The starting design was a 113-residue nanobody (VHH) modelled against a bacterial 3-keto-disaccharide hydrolase domain-containing protein.

Target sequence: MAPSPAKGTGQDRGNSGVFLMDLYEVQVLDCYGNTTYADGMTAAIYGQFPPAVNACRPPGEWQTYDIVFHRPRFETDGKLLAPARMTVFHNGILVHECAVLTGPTAHKARPPYKMHDAKLPISLQDHDHPVRYRSIWLRELE

Starting nanobody: QVQLQESGGGLVQAGGSLRLSCAASGNTSGIRIDGWYRQAPGKEREFVAAIYRVGYTYYADSVKGRFTISRDNAKNTVYLQMNSLKPEDTAVYYCASDDPYYWGQGTQVTVSS

All structures and outcomes here reflect computational predictions, not laboratory measurements. Residues are numbered sequentially along each chain, without an antibody numbering scheme.

In the binder's CDR2, Tyr52, Val54 and Tyr56 gathered around target Leu23, Tyr56 and Tyr58 lay against a proline-rich loop, and Arg53 formed a salt bridge with target Asp22. From CDR1, Arg32 reached target Phe19 and Asp22, while CDR3 met target His107, His127 and Asp128. Each variant was made from, and compared with, the best design so far, termed the baseline.

## Variant 1: R32V

R32V versus the baseline gave the predicted binding advantage to the baseline. Arg32 had rested against target Phe19 and Asp22 and hydrogen-bonded to the Asp22 backbone. The variant could not be placed reliably; valine may have been too short to sustain that packing.

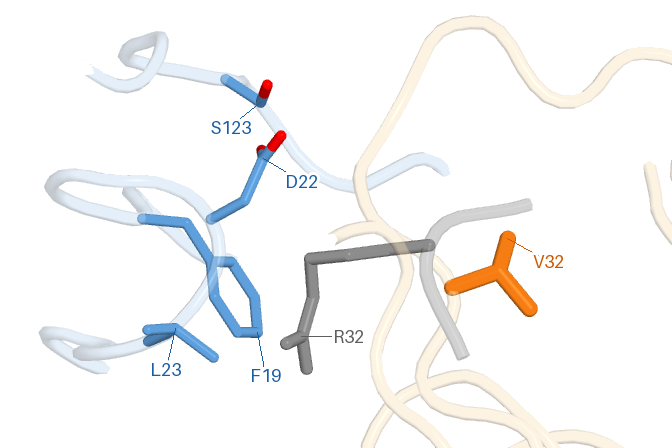
R32V near target Phe19, Asp22 and Leu23, with the old side chain gray, the new one orange and target residues blue. Only one of the repeated predictions is pictured each time, with dashes for its possible hydrogen bonds; the description keeps to bonds found in a majority of the models.

## Variant 2: I33R

For I33R, the model expected binding to hold. Ile33 had no consistent partner, whereas arginine contacted target Phe19, formed a salt bridge with Glu25 and hydrogen-bonded to the Thr105 backbone. Why these additions brought no gain was unclear, and the baseline stood.

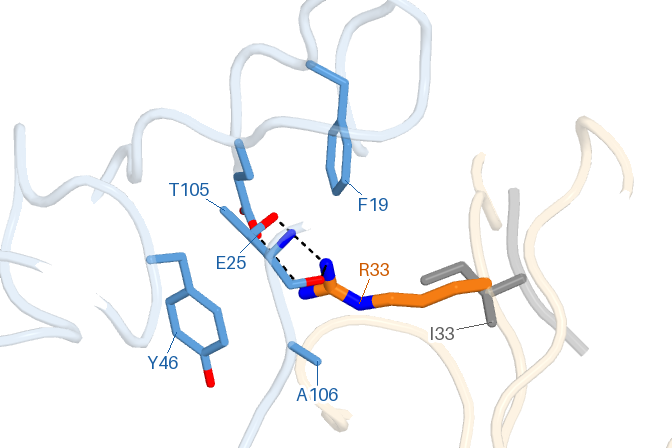
I33R near target Phe19, Glu25 and Thr105.

## Variant 3: Y101E

With Y101E, the binder was expected to bind about as tightly. Glutamate kept tyrosine's contact with target His127 and added a hydrogen bond to it, but repulsion from nearby target Asp128 may have cancelled the benefit. Tyr101 was retained.

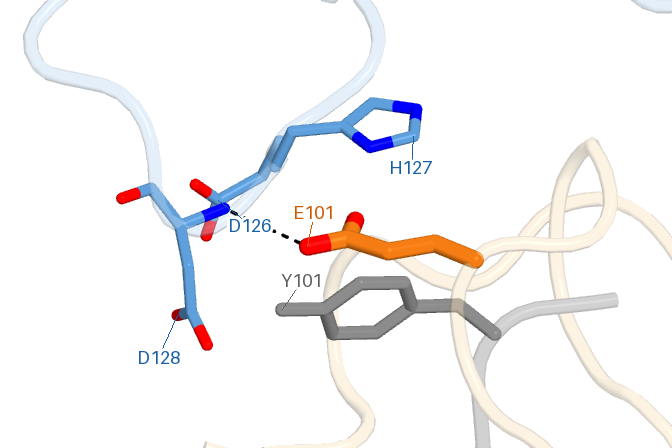
Y101E near target Asp126, His127 and Asp128.

## Variant 4: V54T, Y56S, D98E

Against V54T, Y56S and D98E together, the baseline held the predicted advantage. Val54 had contacted target Asp22 and Leu23, Tyr56 had spanned target Leu23, Pro104, Pro111 and Lys114, and Asp98 had grazed target Gln125 and Asp126. No dependable pose emerged. Lost hydrophobic packing was a plausible cause, although no mutation was isolated.

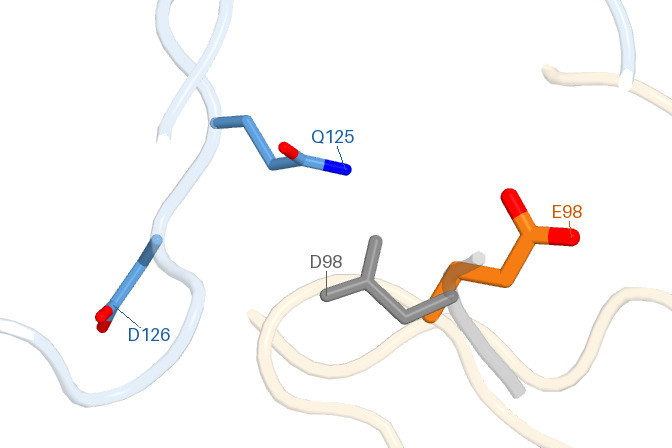
D98E near target Gln125 and Asp126, with the variant superimposed on the earlier pose.

## Variant 5: Y58G, D99N

For Y58G with D99N, the model expected binding to fall. Tyr58 had lain against target Pro111 and Pro112, and Asp99 had hydrogen-bonded to target His127. The variant's placement was uncertain, and the loss of either the ring or the charge could have contributed.

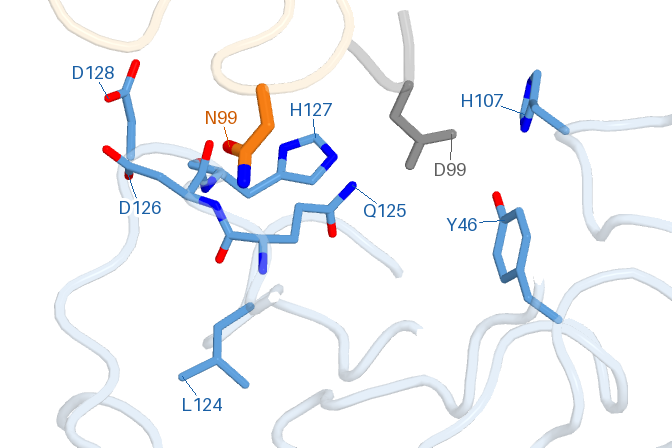
D99N near target His107, Gln125 and His127, with the variant superimposed on the earlier pose.

## Variant 6: R32G, P100Y

With R32G and P100Y, the binder was expected to bind less tightly. Glycine removed the side chain facing target Phe19 and Asp22, while a bulky tyrosine replaced the proline beside target His107. The pose was unresolved, and the two effects could not be separated.

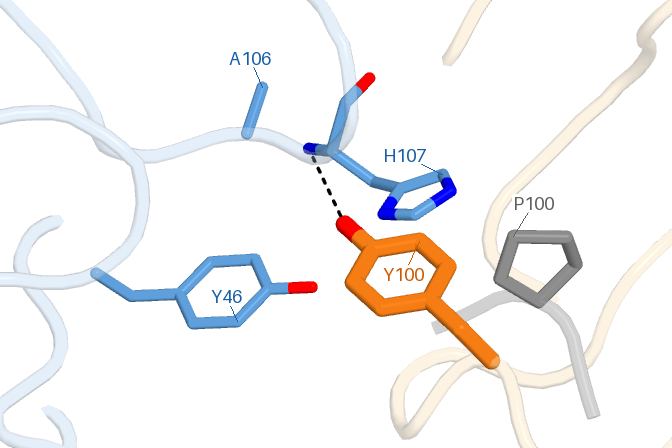
P100Y near target Tyr46, Ala106 and His107.

## Variant 7: R53N, Y56L, Y58L

Comparing R53N, Y56L and Y58L jointly with the baseline, the prediction favored the baseline. Asparagine lacked the charge that had paired with target Asp22, and the leucines lacked the flat aromatic faces that suit target Pro104, Pro111 and Pro112. Any of these losses may have mattered, and no reliable pose was found.

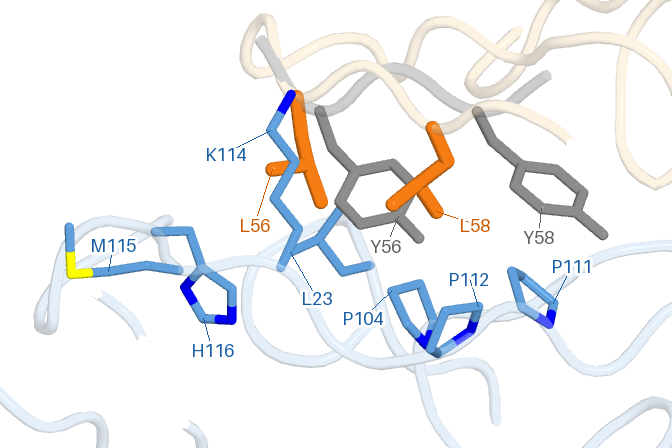
Y56L and Y58L near target Leu23, Pro104, Pro111 and Pro112.

## Variant 8: R32I, I33R, P100K

For R32I, I33R and P100K, the model expected binding to rise, and all three were carried forward. Ile32 preserved packing against target Phe19 and Asp22, and Arg33 again engaged target Glu25 and Thr105. Lys100 kept proline's contact with target His107 while reaching Tyr46 and hydrogen-bonding to Gln11. Since I33R alone had been neutral, the gain apparently required at least one of the other mutations.

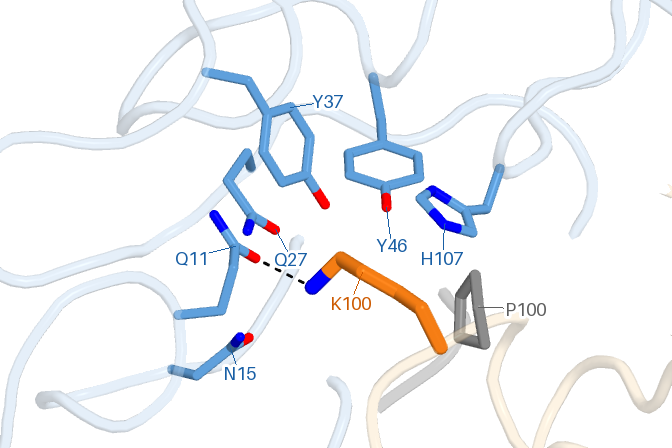
P100K near target Gln11, Tyr46 and His107, with the earlier binder superimposed on the new pose.

## Variant 9: D99G

With D99G, the binder was expected to bind more tightly, and the mutation was kept. In the baseline, Asp99 had contacted target Ala106 and His107 and hydrogen-bonded to the His107 backbone; glycine only brushed His107. The contacts did not explain the gain, which might reflect greater backbone freedom or removal of a charge costly to desolvate.

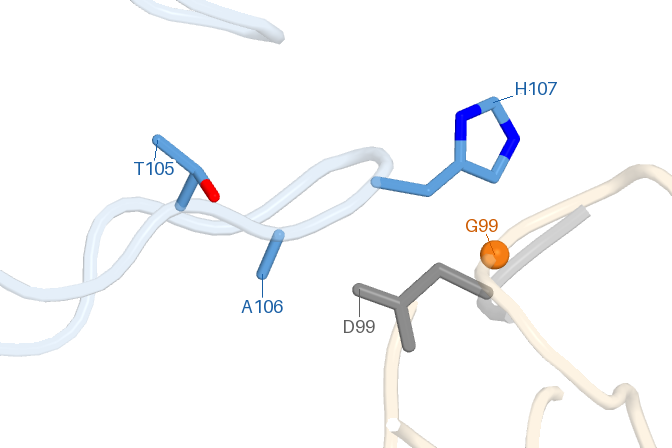
D99G near target Thr105, Ala106 and His107.

## Variant 10: Y101E

Y101E versus the updated baseline was a predicted tie. Tyr101 had rested on target His127, whereas glutamate hydrogen-bonded to target His107. Binder Lys100 shifted the opposite way, from His107 to His127, suggesting an even exchange of partners. The mutation was not kept.

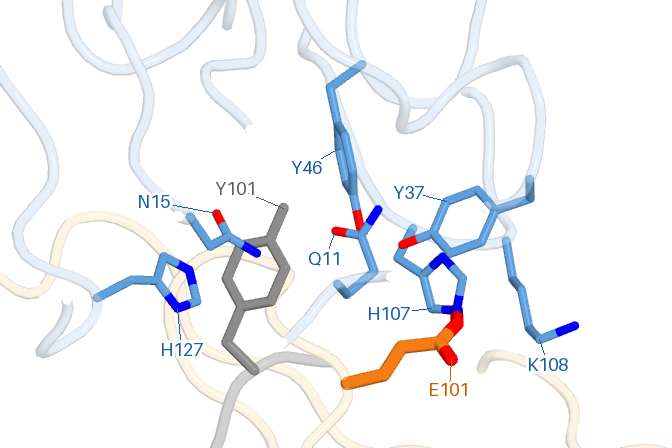
Y101E near target Gln11, His107 and His127.

## Variant 11: Y58F

For Y58F, the model expected binding to hold. Phenylalanine covered target Pro111 and Pro112 as tyrosine had, implying that the hydroxyl contributed little. The baseline was unchanged.

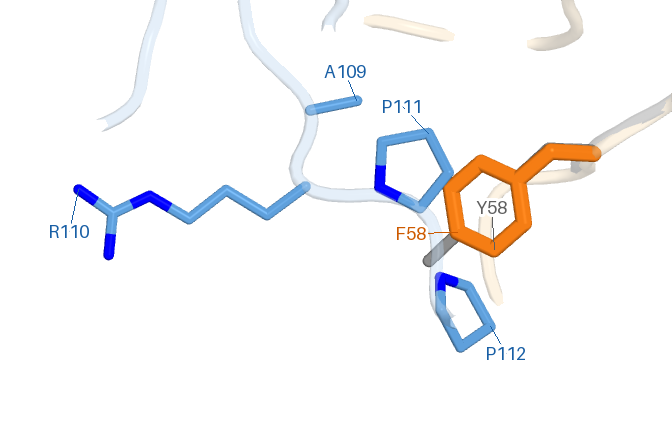
Y58F near target Ala109, Pro111 and Pro112.

## Variant 12: Y58H

With Y58H, the binder was expected to bind about as tightly. Histidine also lay against target Pro111 and Pro112, so a smaller, more polar ring seemed sufficient. Tyr58 remained in place.

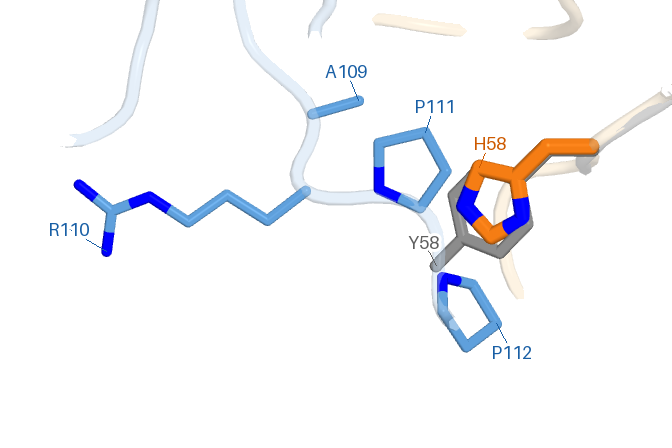
Y58H near target Ala109, Pro111 and Pro112.

## Variant 13: I32Q, Y56A

Against I32Q with Y56A, the predicted advantage went to the baseline. Gln32 still met target Phe19 but exchanged Asp22 for Gln125. Ala56 scarcely reached target Leu23 and lost tyrosine's other contacts, including its hydrogen bond to the target Pro112 backbone. Binder Tyr58 picked up target Pro104 and Lys114, apparently without compensating. Loss of the ring was a likely, though not isolated, cause.

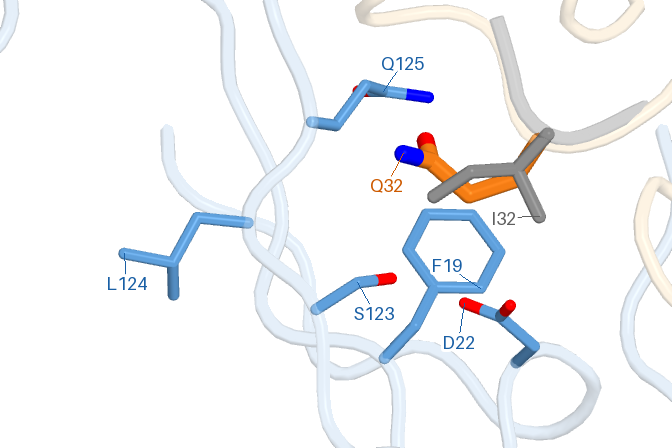
I32Q near target Phe19, Asp22 and Gln125.

## Variant 14: I31N, Y102L

For I31N with Y102L, the model expected binding to rise, and both entered the baseline. Position 31 had no stable target contact before or after. Leu102 stayed against target His127 but gave up tyrosine's hydrogen bonding to Asp128. Elsewhere, binder Arg33 and Gly99 gained contact with target Tyr46, and binder Lys100 hydrogen-bonded to target Asn15. The benefit may therefore have been indirect, from either mutation or both.

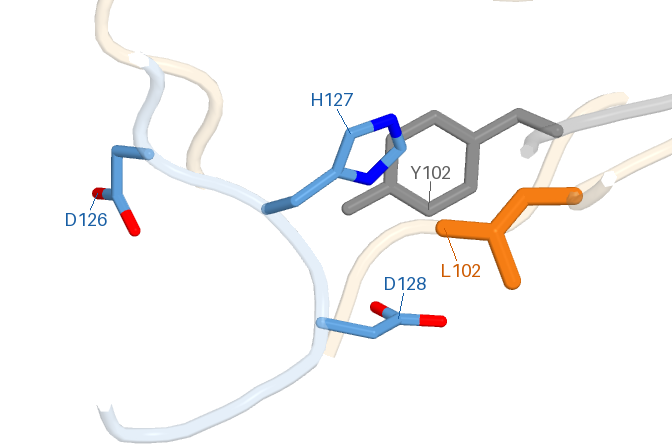
Y102L near target Asp126, His127 and Asp128.

## Variant 15: Y56K

With Y56K, the binder was expected to bind far less tightly. Tyr56 had packed among target Leu23, Pro104, Pro111 and Lys114 while hydrogen-bonding to the Pro112 backbone. The variant had no well-defined pose. A flexible lysine presumably could not replace the ring and may have been repelled by target Lys114.

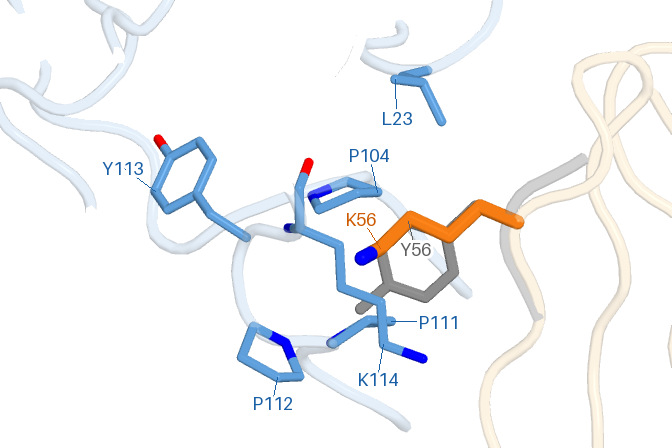
Y56K near target Leu23, Pro104, Pro111 and Lys114, with the variant superimposed on the earlier pose.

## Variant 16: D98N

D98N versus the baseline was a tie in predicted binding. Asp98 had hydrogen-bonded to target Gln125, whereas asparagine only skimmed Gln125, Asp126 and His127. Backbone hydrogen bonds from binder Thr57 to target Lys114 and binder Gly99 to target Tyr46 also disappeared, at no evident cost. The baseline stood.

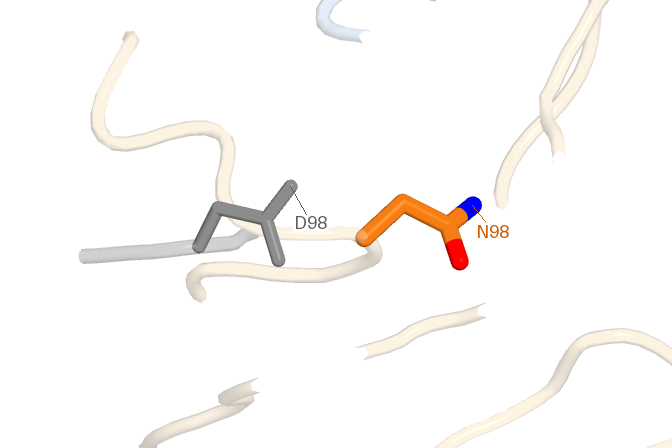
D98N, with the earlier binder superimposed on the new pose and no target residue near enough to draw.

## Variant 17: D98N, Y101E, L102P

For D98N, Y101E and L102P, the model expected binding to rise, and all three were adopted. Asn98 contacted target Gln125 and hydrogen-bonded to His127. Glu101 kept tyrosine's contact with target Gln11, lost Asn15 and His129, and bonded through its backbone to His127. Pro102 touched target His127 more lightly than leucine had, and binder Asn27 gained a hydrogen bond to target Asp126. Because D98N and Y101E had been neutral singly, proline may have helped by constraining the loop, but it was never tested alone.

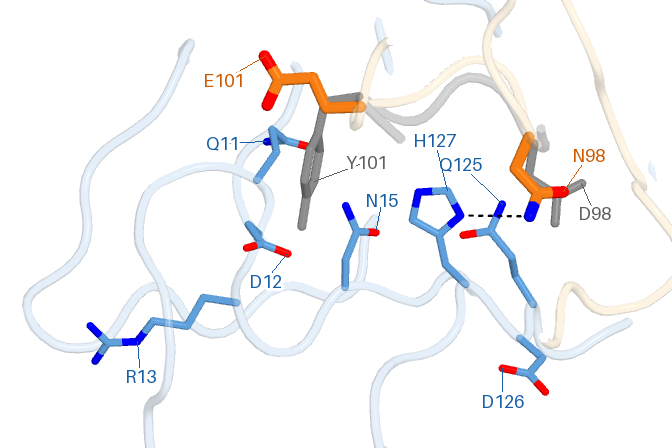
Y101E and D98N near target Gln11, Gln125 and His127.

## Overall best design

Variant 17 was the overall best, with predicted binding far better than that of the starting design. It carried I31N, R32I, I33R, D98N, D99G, P100K, Y101E and Y102P.

Final sequence: QVQLQESGGGLVQAGGSLRLSCAASGNTSGNIRDGWYRQAPGKEREFVAAIYRVGYTYYADSVKGRFTISRDNAKNTVYLQMNSLKPEDTAVYYCASNGKEPWGQGTQVTVSS

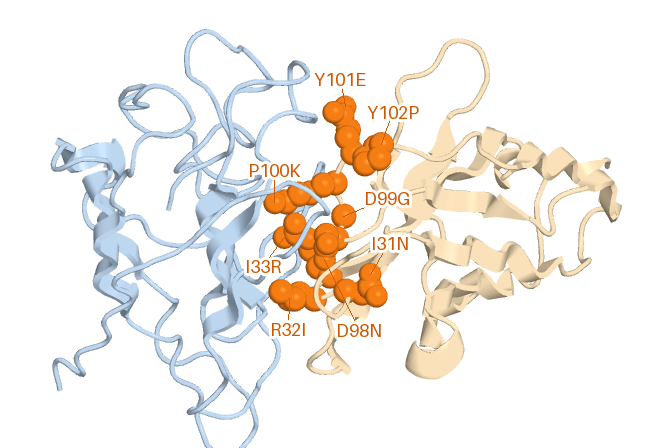
The final complex, with the target pale blue, the binder pale orange and side chains that differ from the start as orange spheres.

## What the predictions favored

The predictions favored an aromatic CDR2 against target Leu23 and the proline-rich loop. Binder Tyr56 had the strongest support: every variant replacing it fared worse, although only lysine was tested alone. Position 58 accepted tyrosine, phenylalanine or histidine. Binder Tyr52 and Val54 completed this patch, with Arg53 paired to target Asp22.

In CDR1, the favored combination placed a sizeable hydrophobic side chain, Ile32, against target Phe19, with Arg33 alongside. The long, positive side chains of binder Arg33 and Lys100 both reached target Glu25 in the final model, and Lys100 also hydrogen-bonded to target Asn15, Gln27 and Gln125. The rest of CDR3 did best with glycine at 99 and with Asn98, Glu101 and Pro102 as a set near target His127.

The predictions argued against lysine at binder position 56, valine alone at 32, and combinations that stripped the rings from 56 or 58. They did not reward added contacts as such, and several mutations that were neutral alone belonged to favorable combinations.